Biochemist: The target is interleukin-1 alpha from Macaca fascicularis, and the site mixes greasy and polar side chains on strands with charged loops alongside. A binder has to cover the greasy parts without stripping water from polar groups that it cannot pair. Ours is an 83-residue minibinder.

The target sequence is: SAPFSFLSNMTYHFIRIIKHEFILNDTLNQTIIRANDQYLTAAAIHNLDEAVKFDMGAYTSSKDDTKVPVILRISKTQLYVSAQDEDQPVLLKEMPEIPKTITGSETNFLFFWETHGTKNYFISVAHPNLFIATKHDNWVCLAKGLPSITDFQILENQA

The starting binder is: SYLKELERLEERIVAIAEKAKREGRERFTPDERKVVKRAMEVVEKLPDGFLELSDEFREEILSKPDSAGRFVKISLKIIRERQ

Predicted complex (target, then binder):
């Protein structure tokens, strides 16, 4: 049997966009930017116009009320960050709109947003031991932790 | 203040949900439903305001104690994380 896959019992319902047009910096002062049409990377940049700006949409969890599942969309697009397997890059995938209900394989679009002070973590709902992470000269991926960097500062473009 | 009211409503809704579970109930009584309805109204008055719930999910929150409890707890967590 497929123990604890949660595909049939886990339903997530969209609440609202809770953050708009924010930038992610890792603890090495690298900023998340586009690598190409499908992948993200982290780099030291001179011009913030190169930075990816994200929107964050919040969902409810069907069983766990201690965590906030979120979807990450590139602002002014319909491209969404999707989990893949460990050490694979996160993938930018197009959807026509933010899903009102997420179940099954669509949980690859969901990350638990965790905060500790100014540090932010994004844990894959589909792979709960894995975090969105950066590494030198590498695409943004899912990792368990060190040597990859899993904590980010959120920079909101308020002026 | 609406935030303090929501905190009090969360406590009441959690208690209502626990009572319903002990009684084997899947639905709110009419008086309990009023408490949940007030909580949703309060959430919509807070600065992060406008909800984008589907009609089906809105009714689920108003009907089912477990769903109401999770909704209010997540709403408070989101508000507190924003400071």
């Amino acid at each position: 049997s497929a123990p604890f896959s949660f595909l049939s019992n886990m339903t997530y319902h969209f609440i609202r966009i809770i953050k708009h047009e924010f930038i992610l910096n890792d603890t090495l002062n690298q900023t998340i930017i586009r690598a190409n049409d499908q992948y993200l990377t982290a780099a030291a940049i001179h011009n913030l116009d190169e930075a990816v700006k994200f929107d964050m949409g919040a969902y409810t969890s069907s069983k766990d009320d201690t965590k906030v599942p979120v979807i990450l969309r590139i602002s002014k697009t319909q491209l969404y960050v999707s989990a893949q397997d460990e050490d694979q890059p996160v993938l930018l995938k197009e959807m026509p709109e933010i899903p009102k209900t997420i179940t099954g394989s669509e949980t690859n679009f969901l990350f638990f947003w965790e905060t500790h002070g100014t540090k932010n973590y994004f844990i894959s709902v589909a792979h709960p031991n894995l975090f969105i992470a950066t590494k030198h000269d590498n695409w943004v991926c899912l990792a368990k932790g060190l040597p990859s960097i899993t904590d980010f500062q959120i920079l909101e473009n308020q002026a | 203040s609406y935030l303090k009211e929501l905190e009090r409503l969360e406590e009441r809704i959690v208690a209502i949900a626990e009572k319903a579970k002990r009684e084997g109930r899947e639905r709110f009584t009419p008086d309990e439903r009023k408490v949940v309805k007030r909580a949703m109204e309060v959430v919509e008055k807070l600065p992060d305001g406008f909800l984008e719930l589907s009609d089906e999910f809105r009714e689920e929150i108003l009907s089912k104690p477990d769903s109401a409890g999770r909704f209010v707890k997540i709403s408070l967590k989101i508000i507190r994380e924003r400071q």

How do they meet?

Structural biologist: Every structure and every effect on binding that we discuss is computed, not measured. On the binder's fourth helix, Arg70 and Lys73 meet the target loop around Asp65, while Ile74, Lys77, Ile78 and Glu81 lie across a patch that includes the target's Ile18, Thr60, Val68 and Trp113. Binder Phe57 reaches in from the third helix, and a binder loop carrying Asp48 and Glu52 runs beside target Phe14 to Arg16. This design is our initial running best.

Biochemist: What happens when the binder goes from aspartate 48 to tyrosine and isoleucine 74 to histidine?

Structural biologist: The pair is predicted to be neutral and is not kept. Asp48 makes a backbone hydrogen bond to target Arg16, and Ile74 rests on target Thr60. The candidate cannot be placed reliably, so its new contacts are unknown.

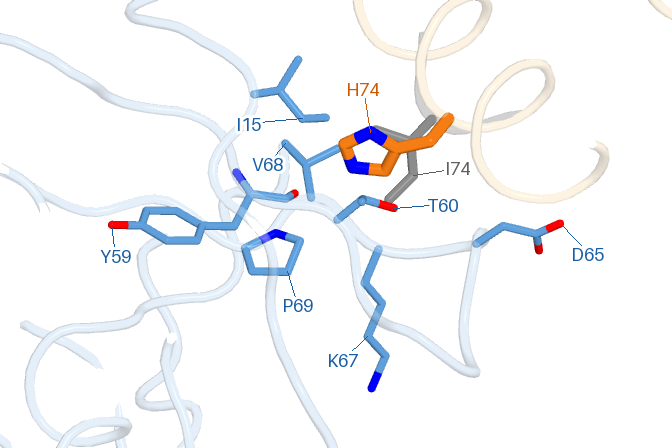
Isoleucine 74 to histidine, with the old side chain gray, the new one orange, and target residues including Ile15, Thr60 and Val68 blue. Each close-up shows one of several predicted models, with close polar atoms joined by dashes; the discussion ignores those that don't recur across predictions.

Biochemist: And lysine 73 to arginine with lysine 77 to methionine?

Structural biologist: That candidate is a poorer predicted binder. Lys73 forms a salt bridge with target Asp65, and Lys77 lies against target Thr66 and Val68. Arginine keeps a positive charge and methionine removes one, but the new geometry is uncertain and neither can be blamed alone.

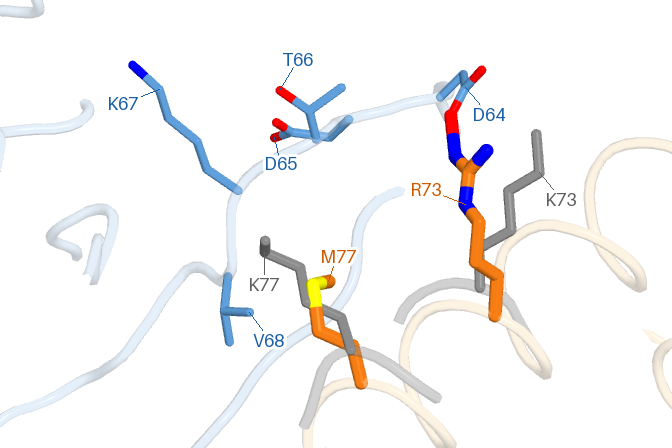
Lysine 73 to arginine and lysine 77 to methionine, with target Asp65, Thr66 and Val68.

Biochemist: What about leucine 53 to isoleucine and glutamate 60 to arginine?

Structural biologist: They come out behind in the prediction. Leu53, in the binder loop, only grazes target Phe14 and Ile15, as Glu60 on the third helix does target His13. Such faint contacts, with no dependable new structure, leave the loss unexplained.

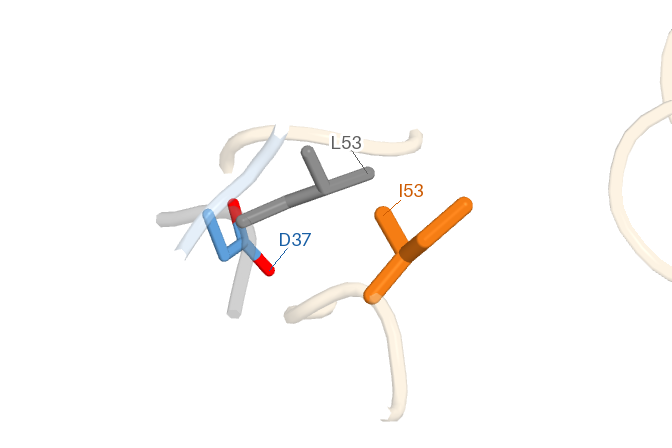
Leucine 53 to isoleucine, with the old binder laid onto the new pose and target Asp37 drawn.

Biochemist: Leucine 53 to methionine, alone?

Structural biologist: It is predicted to be tolerated, without any gain. A flexible hydrophobic side chain may be a fair substitute at so marginal a contact, though its placement is unresolved.

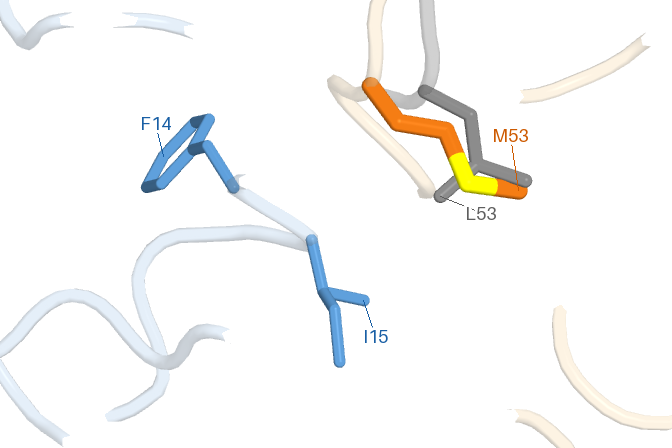
Leucine 53 to methionine, with target Phe14 and Ile15.

Biochemist: How do phenylalanine 57 to leucine and isoleucine 78 to valine fare?

Structural biologist: Together they are predicted to diminish binding. Phe57 sits against target His13 and Thr60, and Ile78 against target Ile18 and Val68. Both replacements are smaller, but no trustworthy model shows whether either leaves a gap.

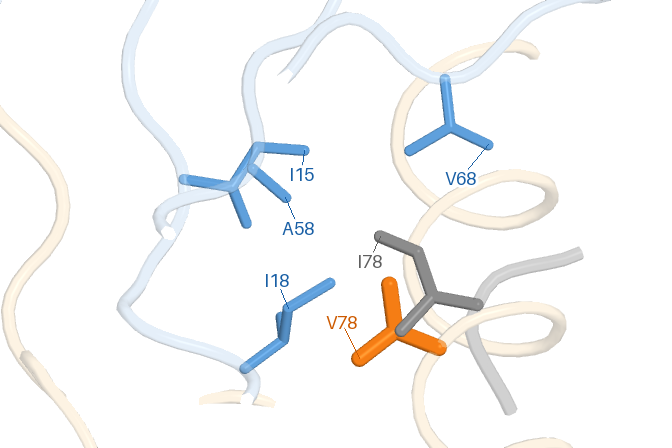
Isoleucine 78 to valine, with target Ile18, Ala58 and Val68.

Biochemist: And phenylalanine 57 to asparagine with glutamate 81 to tryptophan?

Structural biologist: That combination is predicted to be damaging. Glu81 touches target Trp113 and hydrogen-bonds to target Thr115. Tryptophan adds considerable bulk there, while asparagine replaces a ring with a small amide. Where they settle is unclear, and their effects cannot be separated.

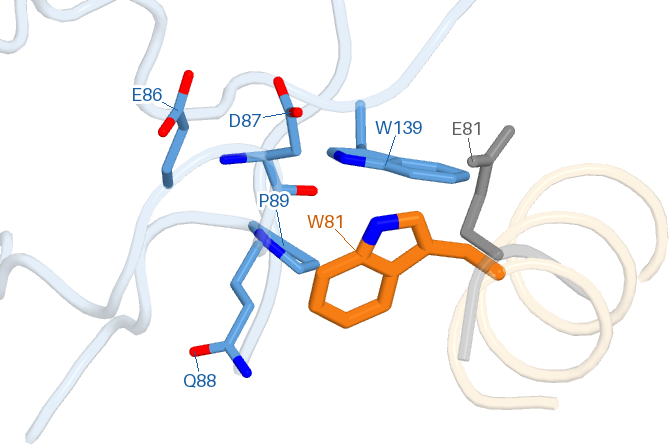
Glutamate 81 to tryptophan, with the old binder laid onto the new pose and target Glu86, Pro89 and Trp139 drawn.

Biochemist: What does isoleucine 74 to asparagine do by itself?

Structural biologist: It is predicted to be deleterious. The new arrangement is uncertain, but I would infer that a short amide pays to shed water and covers target Thr60 less well than isoleucine does.

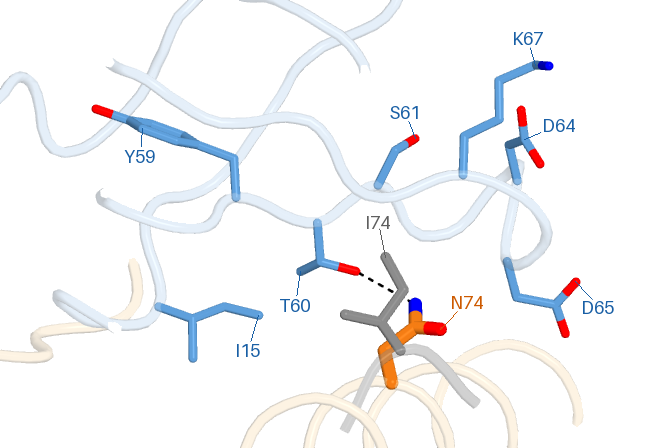
Isoleucine 74 to asparagine, with target Ile15, Tyr59 and Thr60.

Biochemist: And glutamate 52 to leucine?

Structural biologist: This is a poorer predicted binder. Glu52 leans on target Phe14, pairs backbone to backbone with target Ile15, and holds target Lys100 through a backbone hydrogen bond and a salt bridge. Leucine can still make backbone bonds, so it may instead unsettle how the loop sits, but there is no firm pose to check.

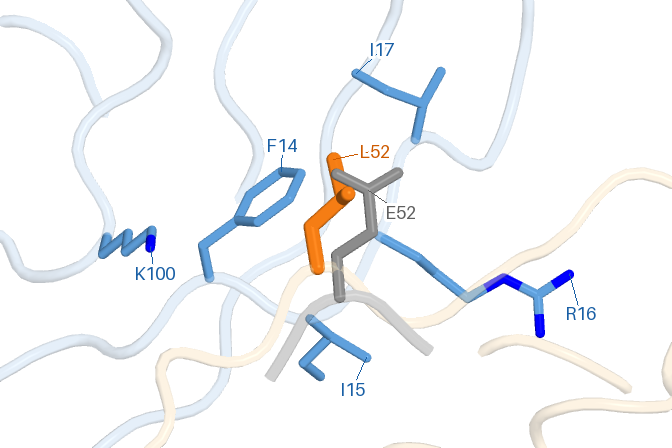
Glutamate 52 to leucine, with target Phe14, Ile15 and Lys100.

Biochemist: Lysine 73 to tyrosine?

Structural biologist: It comes out behind in the prediction. Tyrosine cannot reproduce the salt bridge to target Asp65, and a bulky neutral ring may suit that acidic loop poorly. Its own contacts cannot be assigned.

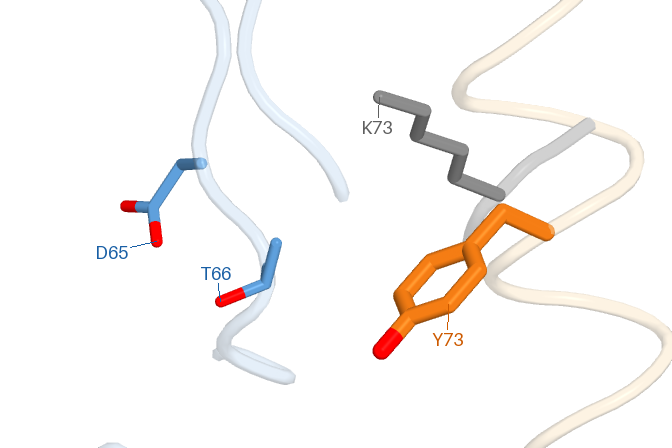
Lysine 73 to tyrosine, with target Asp65 and Thr66.

Biochemist: Suppose we take isoleucine 74 to tyrosine and glutamate 81 to phenylalanine.

Structural biologist: The mutations are predicted to diminish binding. Rings facing target Thr60 and Trp113 might crowd the fourth helix off the surface, though that is conjecture without a reliable structure.

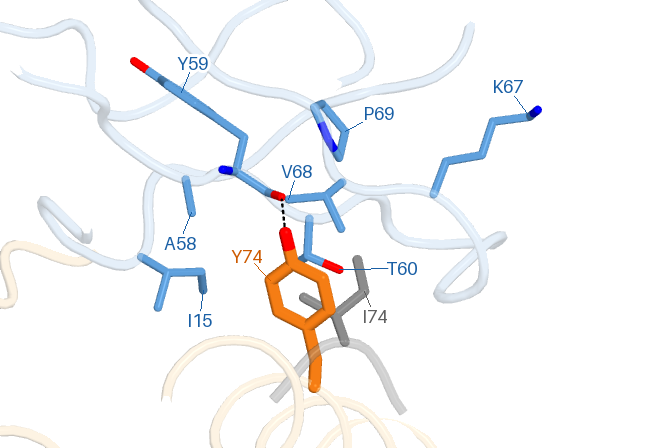
Isoleucine 74 to tyrosine, with target Ile15, Thr60 and Val68.

Biochemist: What of phenylalanine 50 to tyrosine with isoleucine 78 to phenylalanine?

Structural biologist: They are predicted to be neutral, so the start remains the running best. Binder Tyr50 only skims the target, while Phe78 keeps target Ile18 and Val68 and also reaches Ala58. Packing grows around target Ile15, but the binder's Asp48 hydrogen bond and Glu52 salt bridge disappear, and Phe57 leaves target Thr60. The gains and losses may cancel.

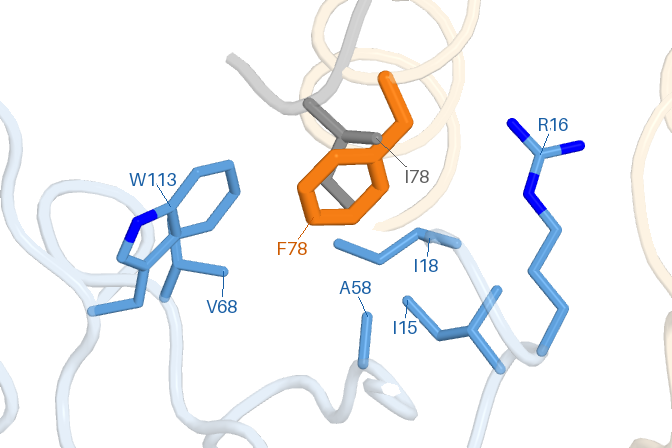
Isoleucine 78 to phenylalanine, with target Ile18, Ala58 and Val68.

Biochemist: Arginine 70 to alanine with isoleucine 74 to arginine?

Structural biologist: That candidate comes out behind in the prediction. Arg70 hydrogen-bonds to the backbone of target Ser61 and Ser62, which alanine's side chain cannot do. Arginine at 74 also puts a long, charged group where isoleucine covers target Thr60. With the pose in doubt, this pair does not tell us which matters.

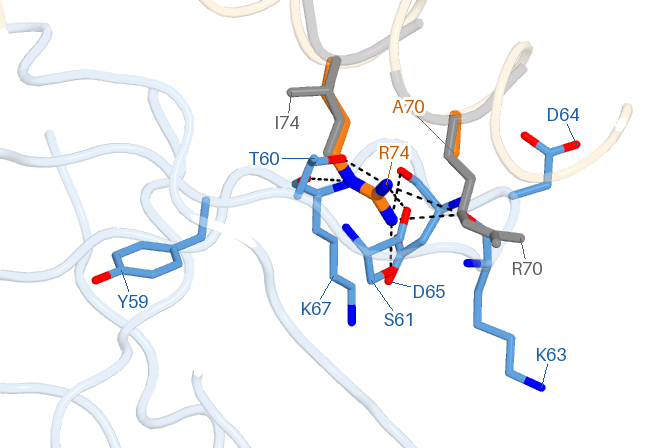
Arginine 70 to alanine and isoleucine 74 to arginine, with target Thr60, Ser61 and Asp65.

Biochemist: And lysine 73 to arginine with isoleucine 78 to tyrosine?

Structural biologist: The pair is predicted to be deleterious. Tyrosine could bring an unpaired hydroxyl against greasy target Ile18 and Val68, or arginine could fit the acidic loop less well than lysine. The model is too uncertain to decide.

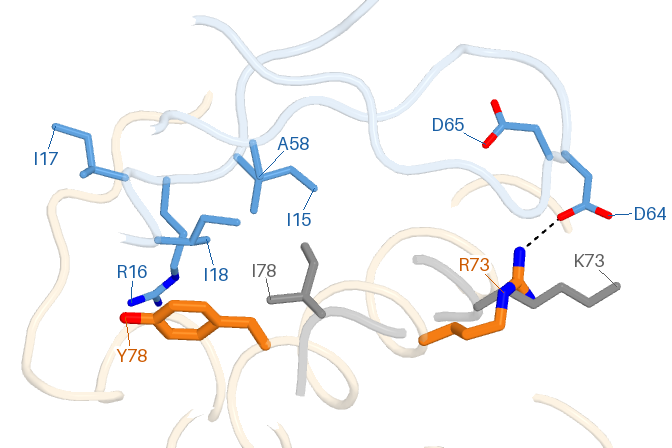
Lysine 73 to arginine and isoleucine 78 to tyrosine, with target Ile18, Ala58 and Asp65.

Biochemist: How about glutamate 81 to isoleucine?

Structural biologist: It is predicted to be beneficial and becomes the running best. Ile81 stays against target Trp113 while giving up the hydrogen bond to Thr115. A compact hydrocarbon probably suits that indole ring better than a carboxylate does. Elsewhere, binder Gly49 gains a backbone hydrogen bond to target Arg16, and Glu52 loses its salt bridge to target Lys100, so that bridge looks dispensable.

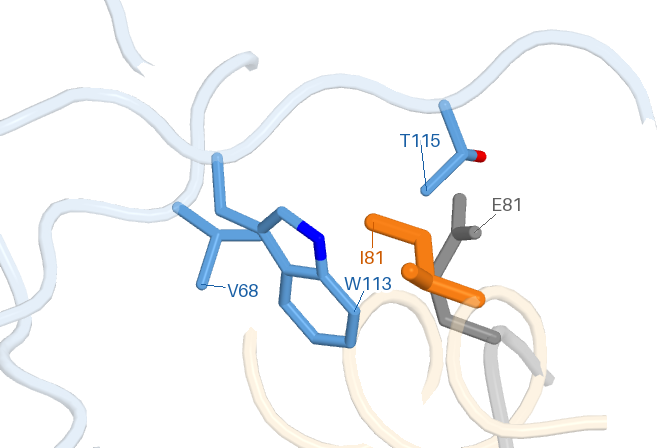
Glutamate 81 to isoleucine, with target Val68, Trp113 and Thr115.

Biochemist: With Ile81 carried forward, what does glycine 69 to valine do?

Structural biologist: It is predicted to be damaging and is dropped. Gly69, on the fourth helix, has no consistent target contact, and valine merely brushes target Asp65. Binder Lys73 loses its salt bridge and Gly49 its hydrogen bond, although the Glu52 bridge returns and some packing is added. The cost may be indirect, through a shift of the helix.

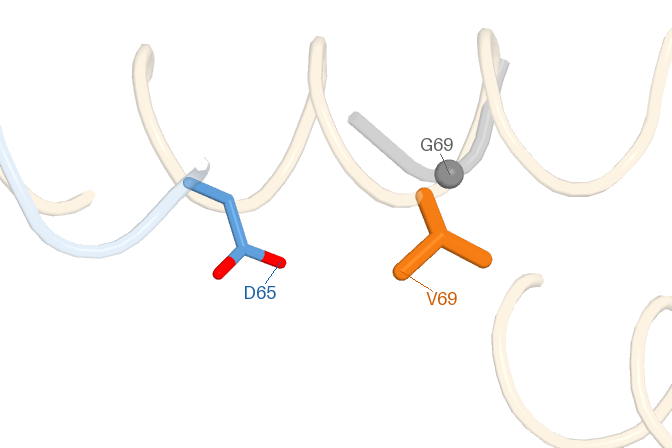
Glycine 69 to valine, with target Asp65.

Biochemist: And proline 47 to leucine with aspartate 48 to glycine?

Structural biologist: This is a far better predicted binder, and both mutations join Ile81 in the running best. At the end of the second helix, Pro47 offers target Arg16 a backbone hydrogen bond, whereas Leu47 nestles against that arginine. Position 48 is peripheral both before and after this step. Binder Phe50 gains a backbone hydrogen bond to Arg16 and Arg82 meets target Ile18, while Ile74 leaves target Thr60. A freer backbone may let the loop settle around Arg16, but neither mutation can take sole credit.

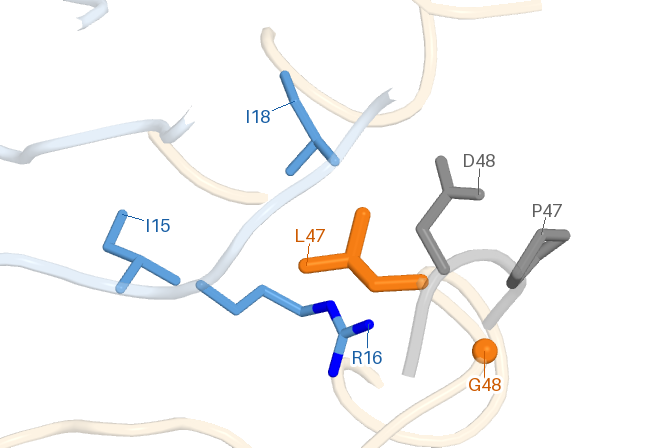
Proline 47 to leucine and aspartate 48 to glycine, with the old binder laid onto the new pose and target Ile15, Arg16 and Ile18 drawn.

Biochemist: What about arginine 70 to leucine?

Structural biologist: It is predicted to be neutral and is not adopted. Arginine's hydrogen bond to target Ser62 goes, and leucine lies against target Lys63 and Asp64. Binder Lys73 lets go of target Asp65, while Ile74 regains target Thr60. The arginine's polar contacts seem replaceable.

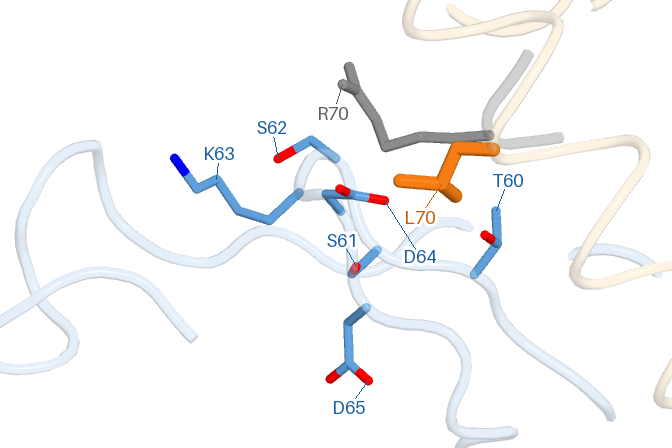
Arginine 70 to leucine, with target Ser62, Lys63 and Asp64.

Biochemist: And phenylalanine 57 to glycine with arginine 70 to alanine?

Structural biologist: They are predicted to boost binding, and both are kept. Gly57 gives up the ring's packing and scarcely reaches target His13, but binder Glu60 now touches that histidine and hydrogen-bonds to it. Ala70 rests on target Asp64, replacing arginine's contacts with Ser62, Lys63 and Asp65. Binder Lys73 releases Asp65, and Leu53 leaves target Ile15. Smaller side chains may let the helices reseat, though the benefit belongs to the pair.

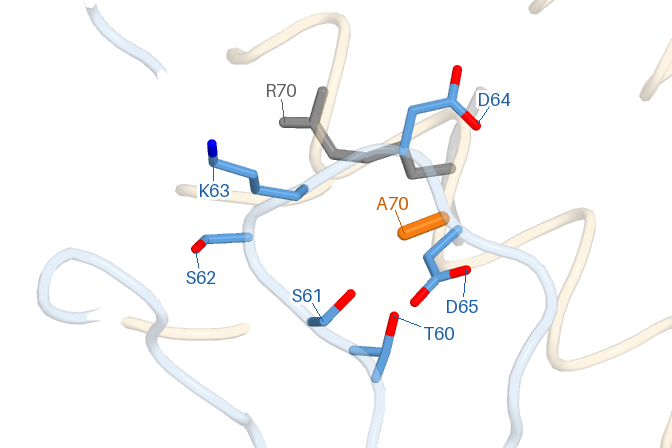
Arginine 70 to alanine, with target Ser62, Lys63, Asp64 and Asp65.

Biochemist: Which candidate is best overall?

Structural biologist: That one, with Leu47, Gly48, Gly57, Ala70 and Ile81. It is a far better predicted binder than the start, and its interface is modelled with confidence.

Its sequence is: SYLKELERLEERIVAIAEKAKREGRERFTPDERKVVKRAMEVVEKLLGGFLELSDEGREEILSKPDSAGAFVKISLKIIRIRQ

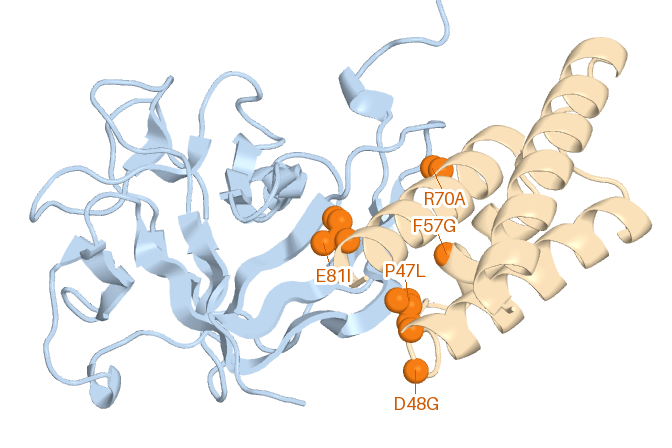
The whole final complex, with the target pale blue, the binder pale orange, and side chains that differ from the start as orange spheres.

Biochemist: So what does this target want from a binder?

Structural biologist: The predictions favor a hydrophobic face on the fourth helix: Phe71 on target Ile15 and Thr60, Ile74 on target Thr60, Thr66 and Val68, Ile78 on target Ile18 and Val68, and Ile81 on target Trp113 and Thr115. Binder lysines flank it, with Lys73 now bridging to target Asp64 and Lys77 to target Glu114. Along the strand, they favor leucine and glycine at binder positions 47 and 48, with backbone bonds from Phe50 to target Arg16 and from Glu52 to target Ile15 and Lys100. Small residues at 57 and 70 are favored together, with Glu60 engaging target His13.

They argue against leucine at binder position 52, valine at 69, tyrosine at 73 and asparagine at 74. Aromatic rings at 81, tyrosine or arginine at 74, and valine or tyrosine at 78 also look unfavorable, though that evidence comes only from paired mutations.